The binder, an antibody Fv, covers a surface of a glutaredoxin domain-containing protein from Saccharomycetales that is formed mainly by the helical C-terminal region and by the end of an earlier helix with its adjoining loop. All structures and binding outcomes described here come from computational prediction, and none has been measured.

Target sequence: MFEFITSWFKSEPISPKIIEDINSTINSHKVVVYSKTYCPYCKSTKELFGKLNQDFKVVELDNVSDGSVIQRGLKEITGQGTVPNIFINGKQIGGNSDLQSLYSQGKLLGLLA

Starting Fv: VH: QVQLQESGPGLVKPSETLSLTCTVSGFSITYGMSHWVRQAPGKGLEWLGVIINEDFAVYNTPFTSRLTISVDTSKNQFSLKLSSVTAADTAVYYCARRDYSGLLHWGQGTLVTVSS VL: EIVLTQSPDFQSVTPKEKVTITCRASQSVDTILHWYQQKPDQSPKLLIKHASTLQSGIPSRFSGSGSGTDFTLTINSLEAEDAATYYCQQFWDDRGTFGQGTKLEIK

Residues are numbered sequentially along each chain, not by an antibody scheme. H: and L: mark the binder's heavy and light chains, and unprefixed residues belong to the target. Initially, the heavy chain spans Lys51 to Asp55 and reaches across to Leu109, while the light chain lies along Gly106 to Ala113. This Fv is the first working design.

## Variant 1

The replacements are H:p.Met33Gln/H:p.Ile52Val/H:p.Arg98Pro/L:p.Phe91Tyr. H:Met33 in CDR-H1 contacts Leu109, Leu112 and Ala113, and H:Ile52 in CDR-H2 contacts Leu52, Asn53 and Leu109. H:Arg98 in CDR-H3 grazes Ala113, while L:Phe91 in CDR-L3 covers Gly110 and Ala113.

Predicted binding is much stronger, and this becomes the working design. H:Gln33 lies against Leu109 and hydrogen-bonds to its backbone, and L:Tyr91 adds a Leu109 contact. H:Val52 retains both leucine contacts, whereas H:Pro98 has no lasting partner. Better engagement of Leu109 may explain the gain, although no single replacement can be credited.

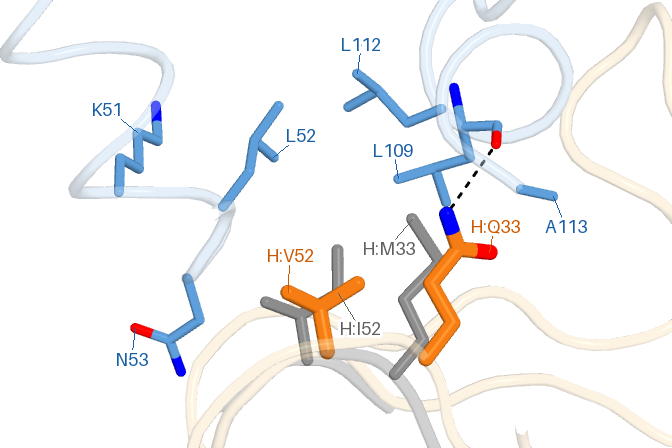
H:p.Ile52Val/H:p.Met33Gln near Leu52, Asn53 and Leu109, with old side chains in gray, new ones in orange and target residues in blue. These views use one predicted model apiece and draw its polar contacts as dashes; only those that persist from model to model count as bonds in the text.

## Variant 2

L:p.Ile32Val/L:p.Arg95Ile shortens a CDR-L1 residue resting on Gly110 and Leu111 and replaces a CDR-L3 arginine that has no persistent target contact.

Predicted binding is essentially unchanged, so the working design stays. L:Val32 keeps Gly110 but loses Leu111. L:Asp30 gains a salt bridge to Lys91, and L:Asp94 gains contact with Lys107 and a hydrogen bond to the Gly110 backbone. These changes may offset one another.

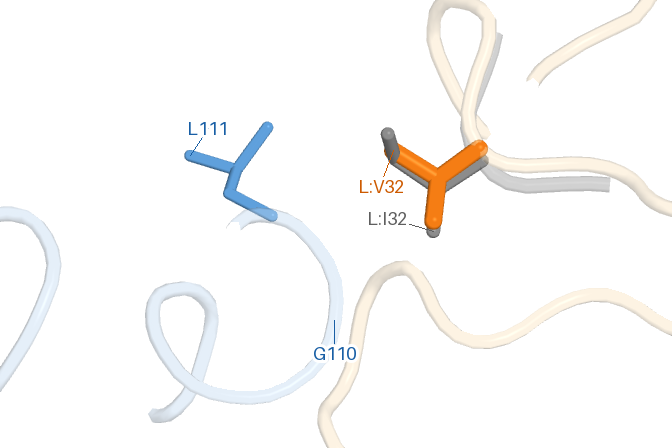
L:p.Ile32Val beside Gly110 and Leu111.

## Variant 3

H:p.Gln33Leu/L:p.Tyr91Phe replaces the glutamine bonded to the Leu109 backbone and the tyrosine covering Leu109, Gly110 and Ala113.

The variant is dropped, with much weaker predicted binding. H:Leu33 touches Leu109 and Ala113, but its side chain cannot hydrogen-bond, and L:Phe91 no longer reaches Leu109. Contacts gained by L:His50 and L:Asp94 do not compensate, suggesting that the amide, the hydroxyl or both matter here.

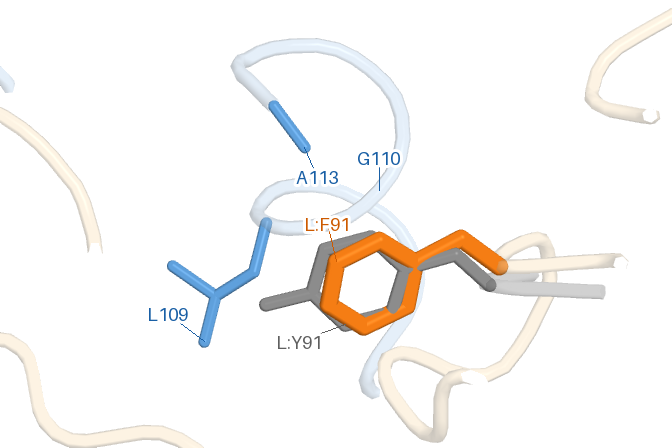
L:p.Tyr91Phe with Leu109, Gly110 and Ala113.

## Variant 4

In CDR-L3, L:p.Trp92Leu/L:p.Asp93Pro replaces a tryptophan lying against Lys107 and an aspartate that only brushes Gly106.

Predicted binding is greatly reduced, and neither replacement is kept. The complex cannot be modelled reliably. Leucine offers the lysine less surface than an indole does, and proline may distort the backbone next to L:Asp94.

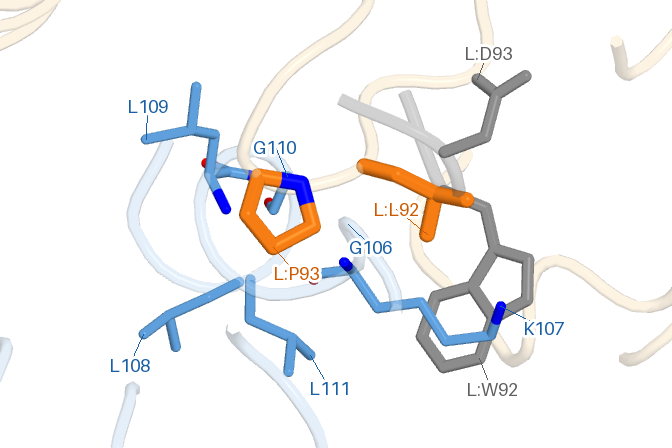
L:p.Trp92Leu/L:p.Asp93Pro superimposed on the working design's pose, alongside Gly106 to Leu111.

## Variant 5

H:p.Glu54Lys/H:p.Leu103Arg places positive charges in CDR-H2 and CDR-H3, at positions that do not consistently touch the target.

The pair is rejected because predicted binding is far weaker. No dependable binding orientation emerges, and direct contacts do not explain the loss. Altered electrostatics or loop conformation could be responsible.

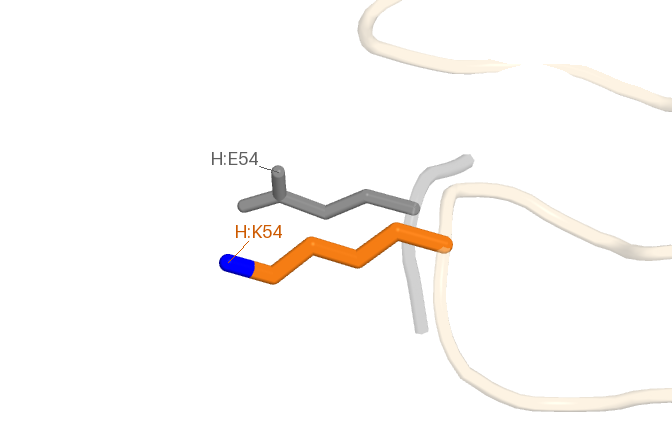
H:p.Glu54Lys, with no target residue near enough to be shown.

## Variant 6

This variant carries H:p.Tyr31Trp/H:p.Gly32Ile/L:p.Ile32Val/L:p.Tyr91Phe. H:Tyr31 rests on Asn53 and Asp55, and H:Gly32 shares a main-chain hydrogen bond with Asn53. L:Ile32 meets Gly110 and Leu111, and L:Tyr91 meets Leu109, Gly110 and Ala113.

Predicted binding is sharply reduced, leaving the working design in place. The interface is too uncertain to describe. Bulkier residues may crowd CDR-H1 against Asn53, compounding the removal of the L:Tyr91 hydroxyl.

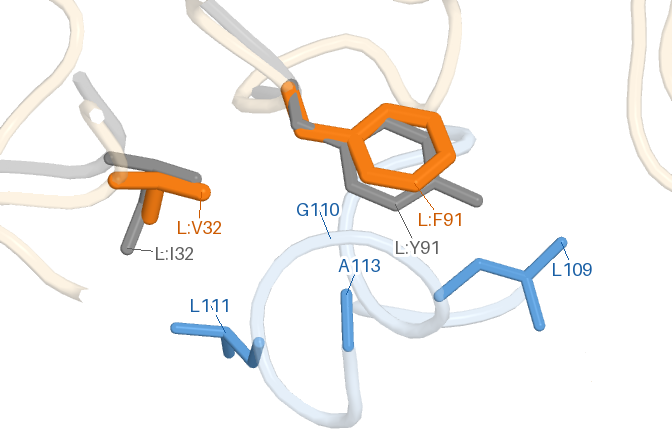
L:p.Tyr91Phe/L:p.Ile32Val near Leu109, Gly110, Leu111 and Ala113.

## Variant 7

H:p.Leu104Met/L:p.Ile32Val changes a CDR-H3 leucine with no stable target contact and trims the isoleucine over Gly110 and Leu111.

Predicted binding is improved, and both replacements enter the working design. H:Met104 stays off the target, and L:Val32 touches only Gly110. L:His50 in CDR-L2 now contacts Leu111 and hydrogen-bonds to Asn89 and the Ala113 backbone, while L:Lys49 loses its bond to Ala113. The benefit seems indirect and may depend on the pairing, since the same valine accompanies no gain in variant 2.

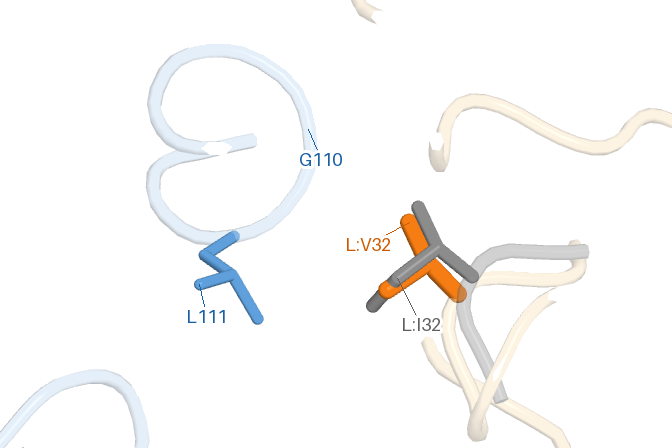
L:p.Ile32Val next to Gly110 and Leu111.

## Variant 8

H:p.Thr30Ser/L:p.Tyr91Phe removes a methyl group from the threonine whose backbone bonds to Asn53, and the hydroxyl from the ring over Leu109, Gly110 and Ala113.

Predicted binding is weaker, and the variant is set aside. H:Ser30 preserves the backbone bond, but L:Phe91 again loses Leu109. Despite some heavy-chain gains, H:Tyr31 also loses Asn53 and L:His50 its bond to Ala113. The missing hydroxyl is a plausible cause, though it is not tested alone.

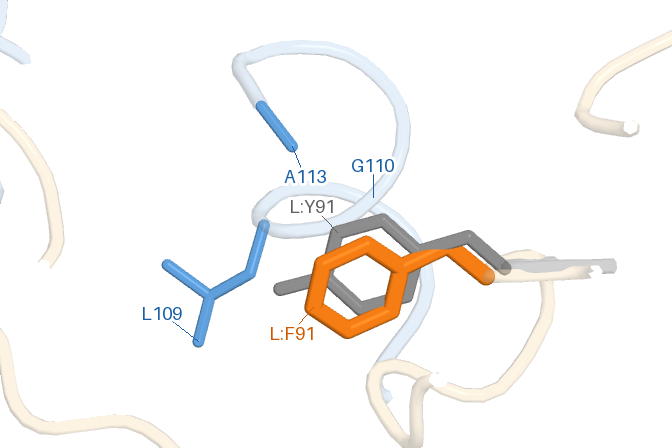
L:p.Tyr91Phe beside Leu109, Gly110 and Ala113.

## Variant 9

H:p.Tyr31Thr/L:p.His50Ala shrinks the tyrosine on Asn53 and Asp55 and the histidine that engages Asn89, Leu111 and Ala113.

With predicted binding reduced, neither is adopted. H:Thr31 only skims its neighbours and L:Ala50 loses hold of the target, although L:Lys49 and H:Val52 each recover a hydrogen bond. The new side chains are probably too short to reach their partners well.

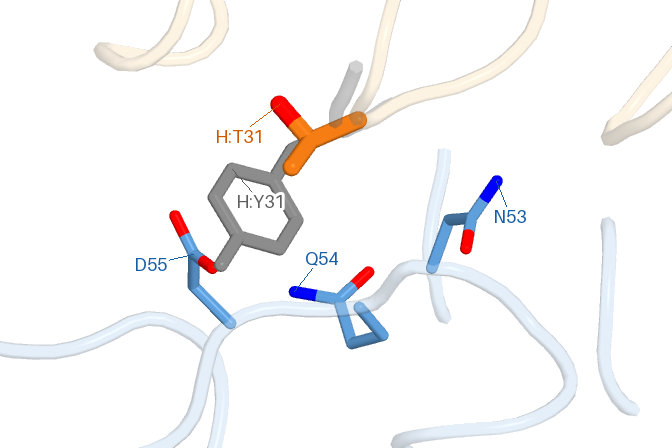
H:p.Tyr31Thr with Asn53, Gln54 and Asp55.

## Variant 10

H:p.Gln33Leu/H:p.Val52Leu/H:p.Asn53Ser/L:p.Tyr91Phe alters three residues surrounding Leu109, together with H:Asn53, which hydrogen-bonds to the Lys51 backbone.

Much weaker predicted binding rules the set out, and no reliable complex is obtained. The likely costs include the H:Gln33 hydrogen bond and, because serine is shorter than asparagine, the bond to Lys51.

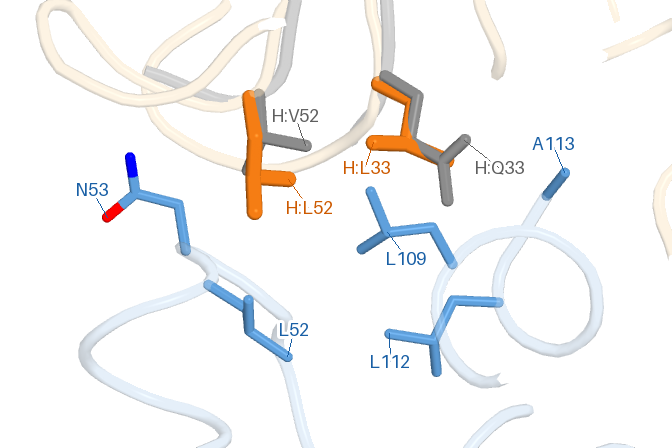
H:p.Val52Leu/H:p.Gln33Leu near Leu52, Asn53, Leu109 and Ala113.

## Variant 11

Within CDR-H1, H:p.Tyr31Thr/H:p.Gln33Phe removes the ring contacting Asn53 and Asp55 and puts a ring in place of the amide bonded to Leu109.

Predicted binding is greatly reduced, so the working design stands. The Fv's placement is uncertain. Phenylalanine cannot reproduce the amide's hydrogen bond and may be too bulky, while threonine probably gives up contact as in variant 9.

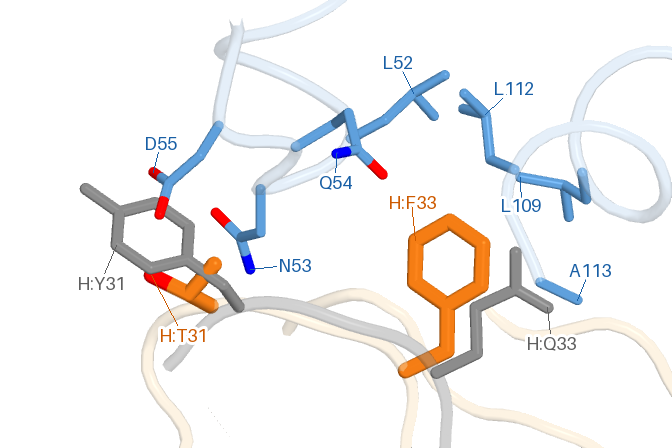
H:p.Gln33Phe/H:p.Tyr31Thr with Asn53, Asp55, Leu109 and Leu112.

## Variant 12

The replacements are H:p.Tyr31Asn/H:p.Phe56Val/L:p.Tyr91Trp/L:p.Asp93Phe. H:Phe56 in CDR-H2 sits on Leu52, Tyr103 and Leu109. H:Tyr31 contacts Asn53 and Asp55, L:Tyr91 covers Leu109, Gly110 and Ala113, and L:Asp93 grazes Gly106.

Predicted binding is far weaker, and none is retained. H:Val56 reaches only Lys51 and Leu52, L:Trp91 misses Leu109, and H:Asn31 makes marginal contact. L:Phe93 gains Lys107, but poorer coverage of the hydrophobic patch around Leu109 probably outweighs such additions.

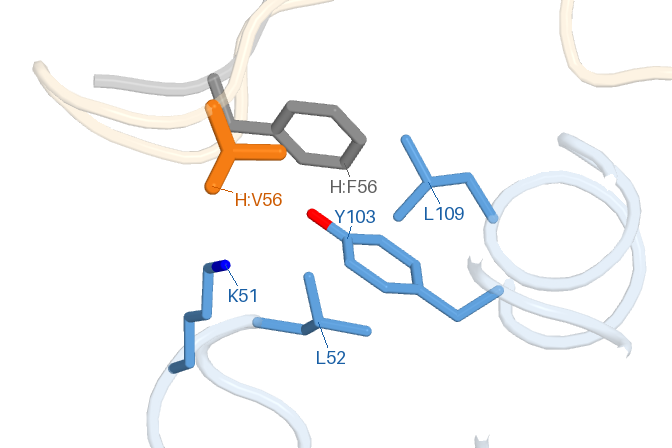
H:p.Phe56Val among Lys51, Leu52, Tyr103 and Leu109.

## Variant 13

H:p.Gln33Pro/L:p.Asp94Asn changes both residues that hydrogen-bond to the Leu109 backbone. L:Asp94 also nestles against Gly106, Lys107 and Leu109 and shares a main-chain bond with Gly106.

The variant shows much weaker predicted binding and is discarded. Its contacts cannot be assigned with confidence. Proline lacks glutamine's amide and constrains the loop, and neutral asparagine may suit the target's backbone NH groups less well than aspartate.

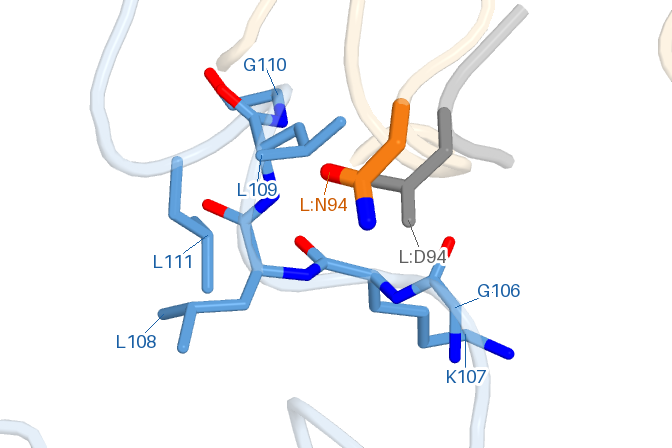
L:p.Asp94Asn overlaid on the working design's pose, beside Gly106 to Leu111.

## Variant 14

H:p.Gln33Leu/H:p.Val52Leu/L:p.Val32Ile/L:p.Tyr91Phe makes three neighbours of Leu109 more hydrophobic and restores isoleucine where L:Val32 touches Gly110.

Predicted binding is again greatly reduced, and the working design is kept. No trustworthy arrangement is found. The two replacements shared with variant 3 suggest that added hydrocarbon does not substitute for polar groups here.

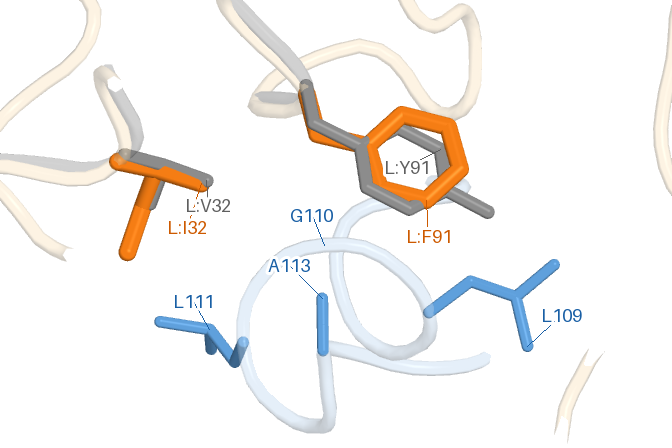
L:p.Tyr91Phe/L:p.Val32Ile placed on the working design's pose, near Leu109, Gly110, Leu111 and Ala113.

## Variant 15

H:p.Thr30Lys/L:p.Arg95Ile replaces the threonine whose backbone bonds to Asn53 and an arginine with no regular target partner.

Predicted binding is stronger, making this the working design. H:Lys30 only brushes Asn53 and L:Ile95 has no lasting contact, but L:Asp94 gains hydrogen bonds to the Lys107 and Gly110 backbones. L:Ile95 may help position its neighbour, since the Gly110 bond also appears in variant 2. That variant brings no net gain, however, so the credit remains unresolved.

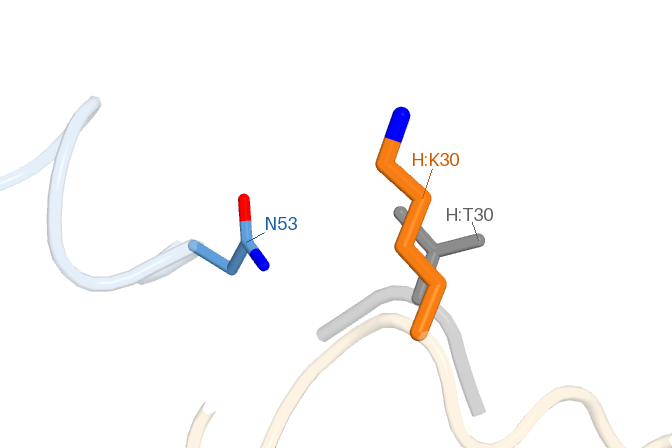
H:p.Thr30Lys beside Asn53.

## Variant 16

L:p.Val32Ser/L:p.Asp94Val changes the valine on Gly110 and the aspartate now bonded to the backbones of Gly106, Lys107, Leu109 and Gly110.

Predicted binding is much weaker, and the pair is not carried forward. The binding mode is ill defined. Valine's side chain cannot accept hydrogen bonds, so the aspartate's network is probably lost, and serine may cover Gly110 less well.

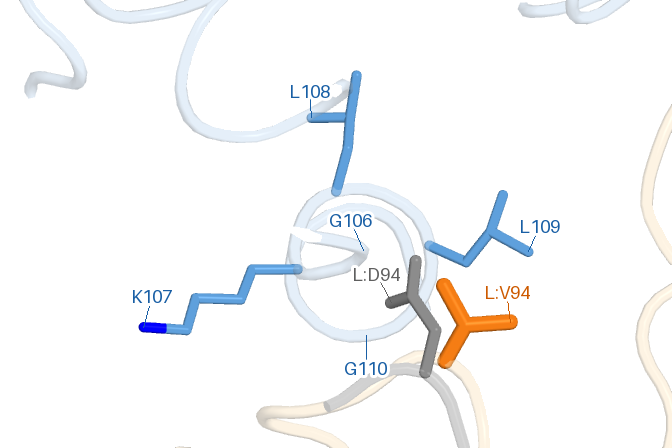
L:p.Asp94Val superimposed on the working design's pose, with Gly106 to Gly110.

## Variant 17

H:p.Gln33Leu/H:p.Val52Leu/L:p.Tyr91Phe/L:p.Trp92Tyr alters three residues contacting Leu109 and the tryptophan that now lies on Lys107 and Leu111.

The set is rejected, its predicted binding sharply reduced. No convincing complex results. The first three replacements also occur in variants 10 and 14 and may account for the loss, leaving the effect of L:Tyr92 unknown.

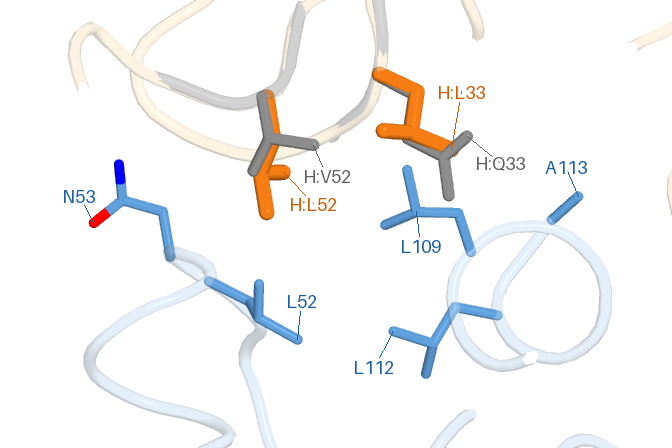
H:p.Val52Leu/H:p.Gln33Leu overlaid on the working design's pose, near Leu52, Asn53 and Leu109.

## Final design and target preferences

Variant 15 is the best design overall, with a confidently modelled interface and much stronger predicted binding than the starting Fv. It carries H:p.Thr30Lys/H:p.Met33Gln/H:p.Ile52Val/H:p.Arg98Pro/H:p.Leu104Met and L:p.Ile32Val/L:p.Phe91Tyr/L:p.Arg95Ile.

Final Fv: VH: QVQLQESGPGLVKPSETLSLTCTVSGFSIKYGQSHWVRQAPGKGLEWLGVIVNEDFAVYNTPFTSRLTISVDTSKNQFSLKLSSVTAADTAVYYCARPDYSGLMHWGQGTLVTVSS VL: EIVLTQSPDFQSVTPKEKVTITCRASQSVDTVLHWYQQKPDQSPKLLIKHASTLQSGIPSRFSGSGSGTDFTLTINSLEAEDAATYYCQQYWDDIGTFGQGTKLEIK

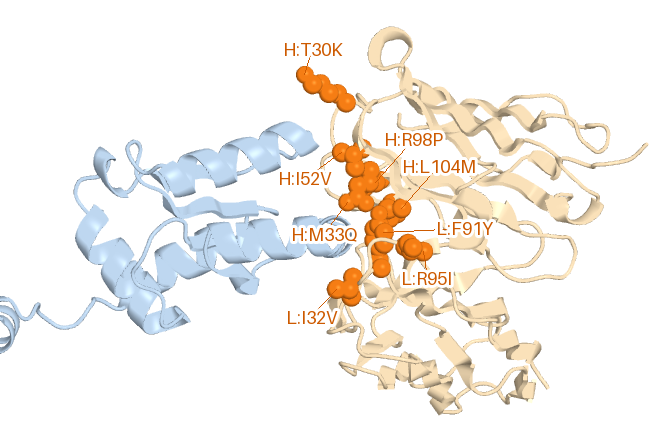
The final complex, with the target in pale blue, the binder in pale orange and side chains that differ from the start as orange spheres.

The predictions favor a binder that surrounds Leu109 while hydrogen-bonding to the nearby backbone. H:Gln33 supplies an amide, L:Asp94 a carboxylate, and L:Tyr91 a phenol that reaches Leu109 where phenylalanine and tryptophan do not. Compact H:Val52 and aromatic H:Phe56 together cover the hydrophobic patch of Leu52, Tyr103 and Leu109.

Around this centre, the favored design keeps large rings at H:Tyr31, against Asn53, and L:Trp92, against Lys107 and Leu111, with small, nonpolar L:Val32 on Gly110. Polar links join H:Asn53 to the Lys51 backbone, L:His50 to Asn89 and Ala113, and L:Asp30 to Lys91. Positions off the interface also appear to matter, perhaps by arranging these contacts.

Because every variant combines replacements, these preferences are inferences. The predictions argue against hydrophobic substitutes for H:Gln33, uncharged ones for L:Asp94, smaller side chains in place of the contacting rings, and the paired positive charges of H:p.Glu54Lys/H:p.Leu103Arg.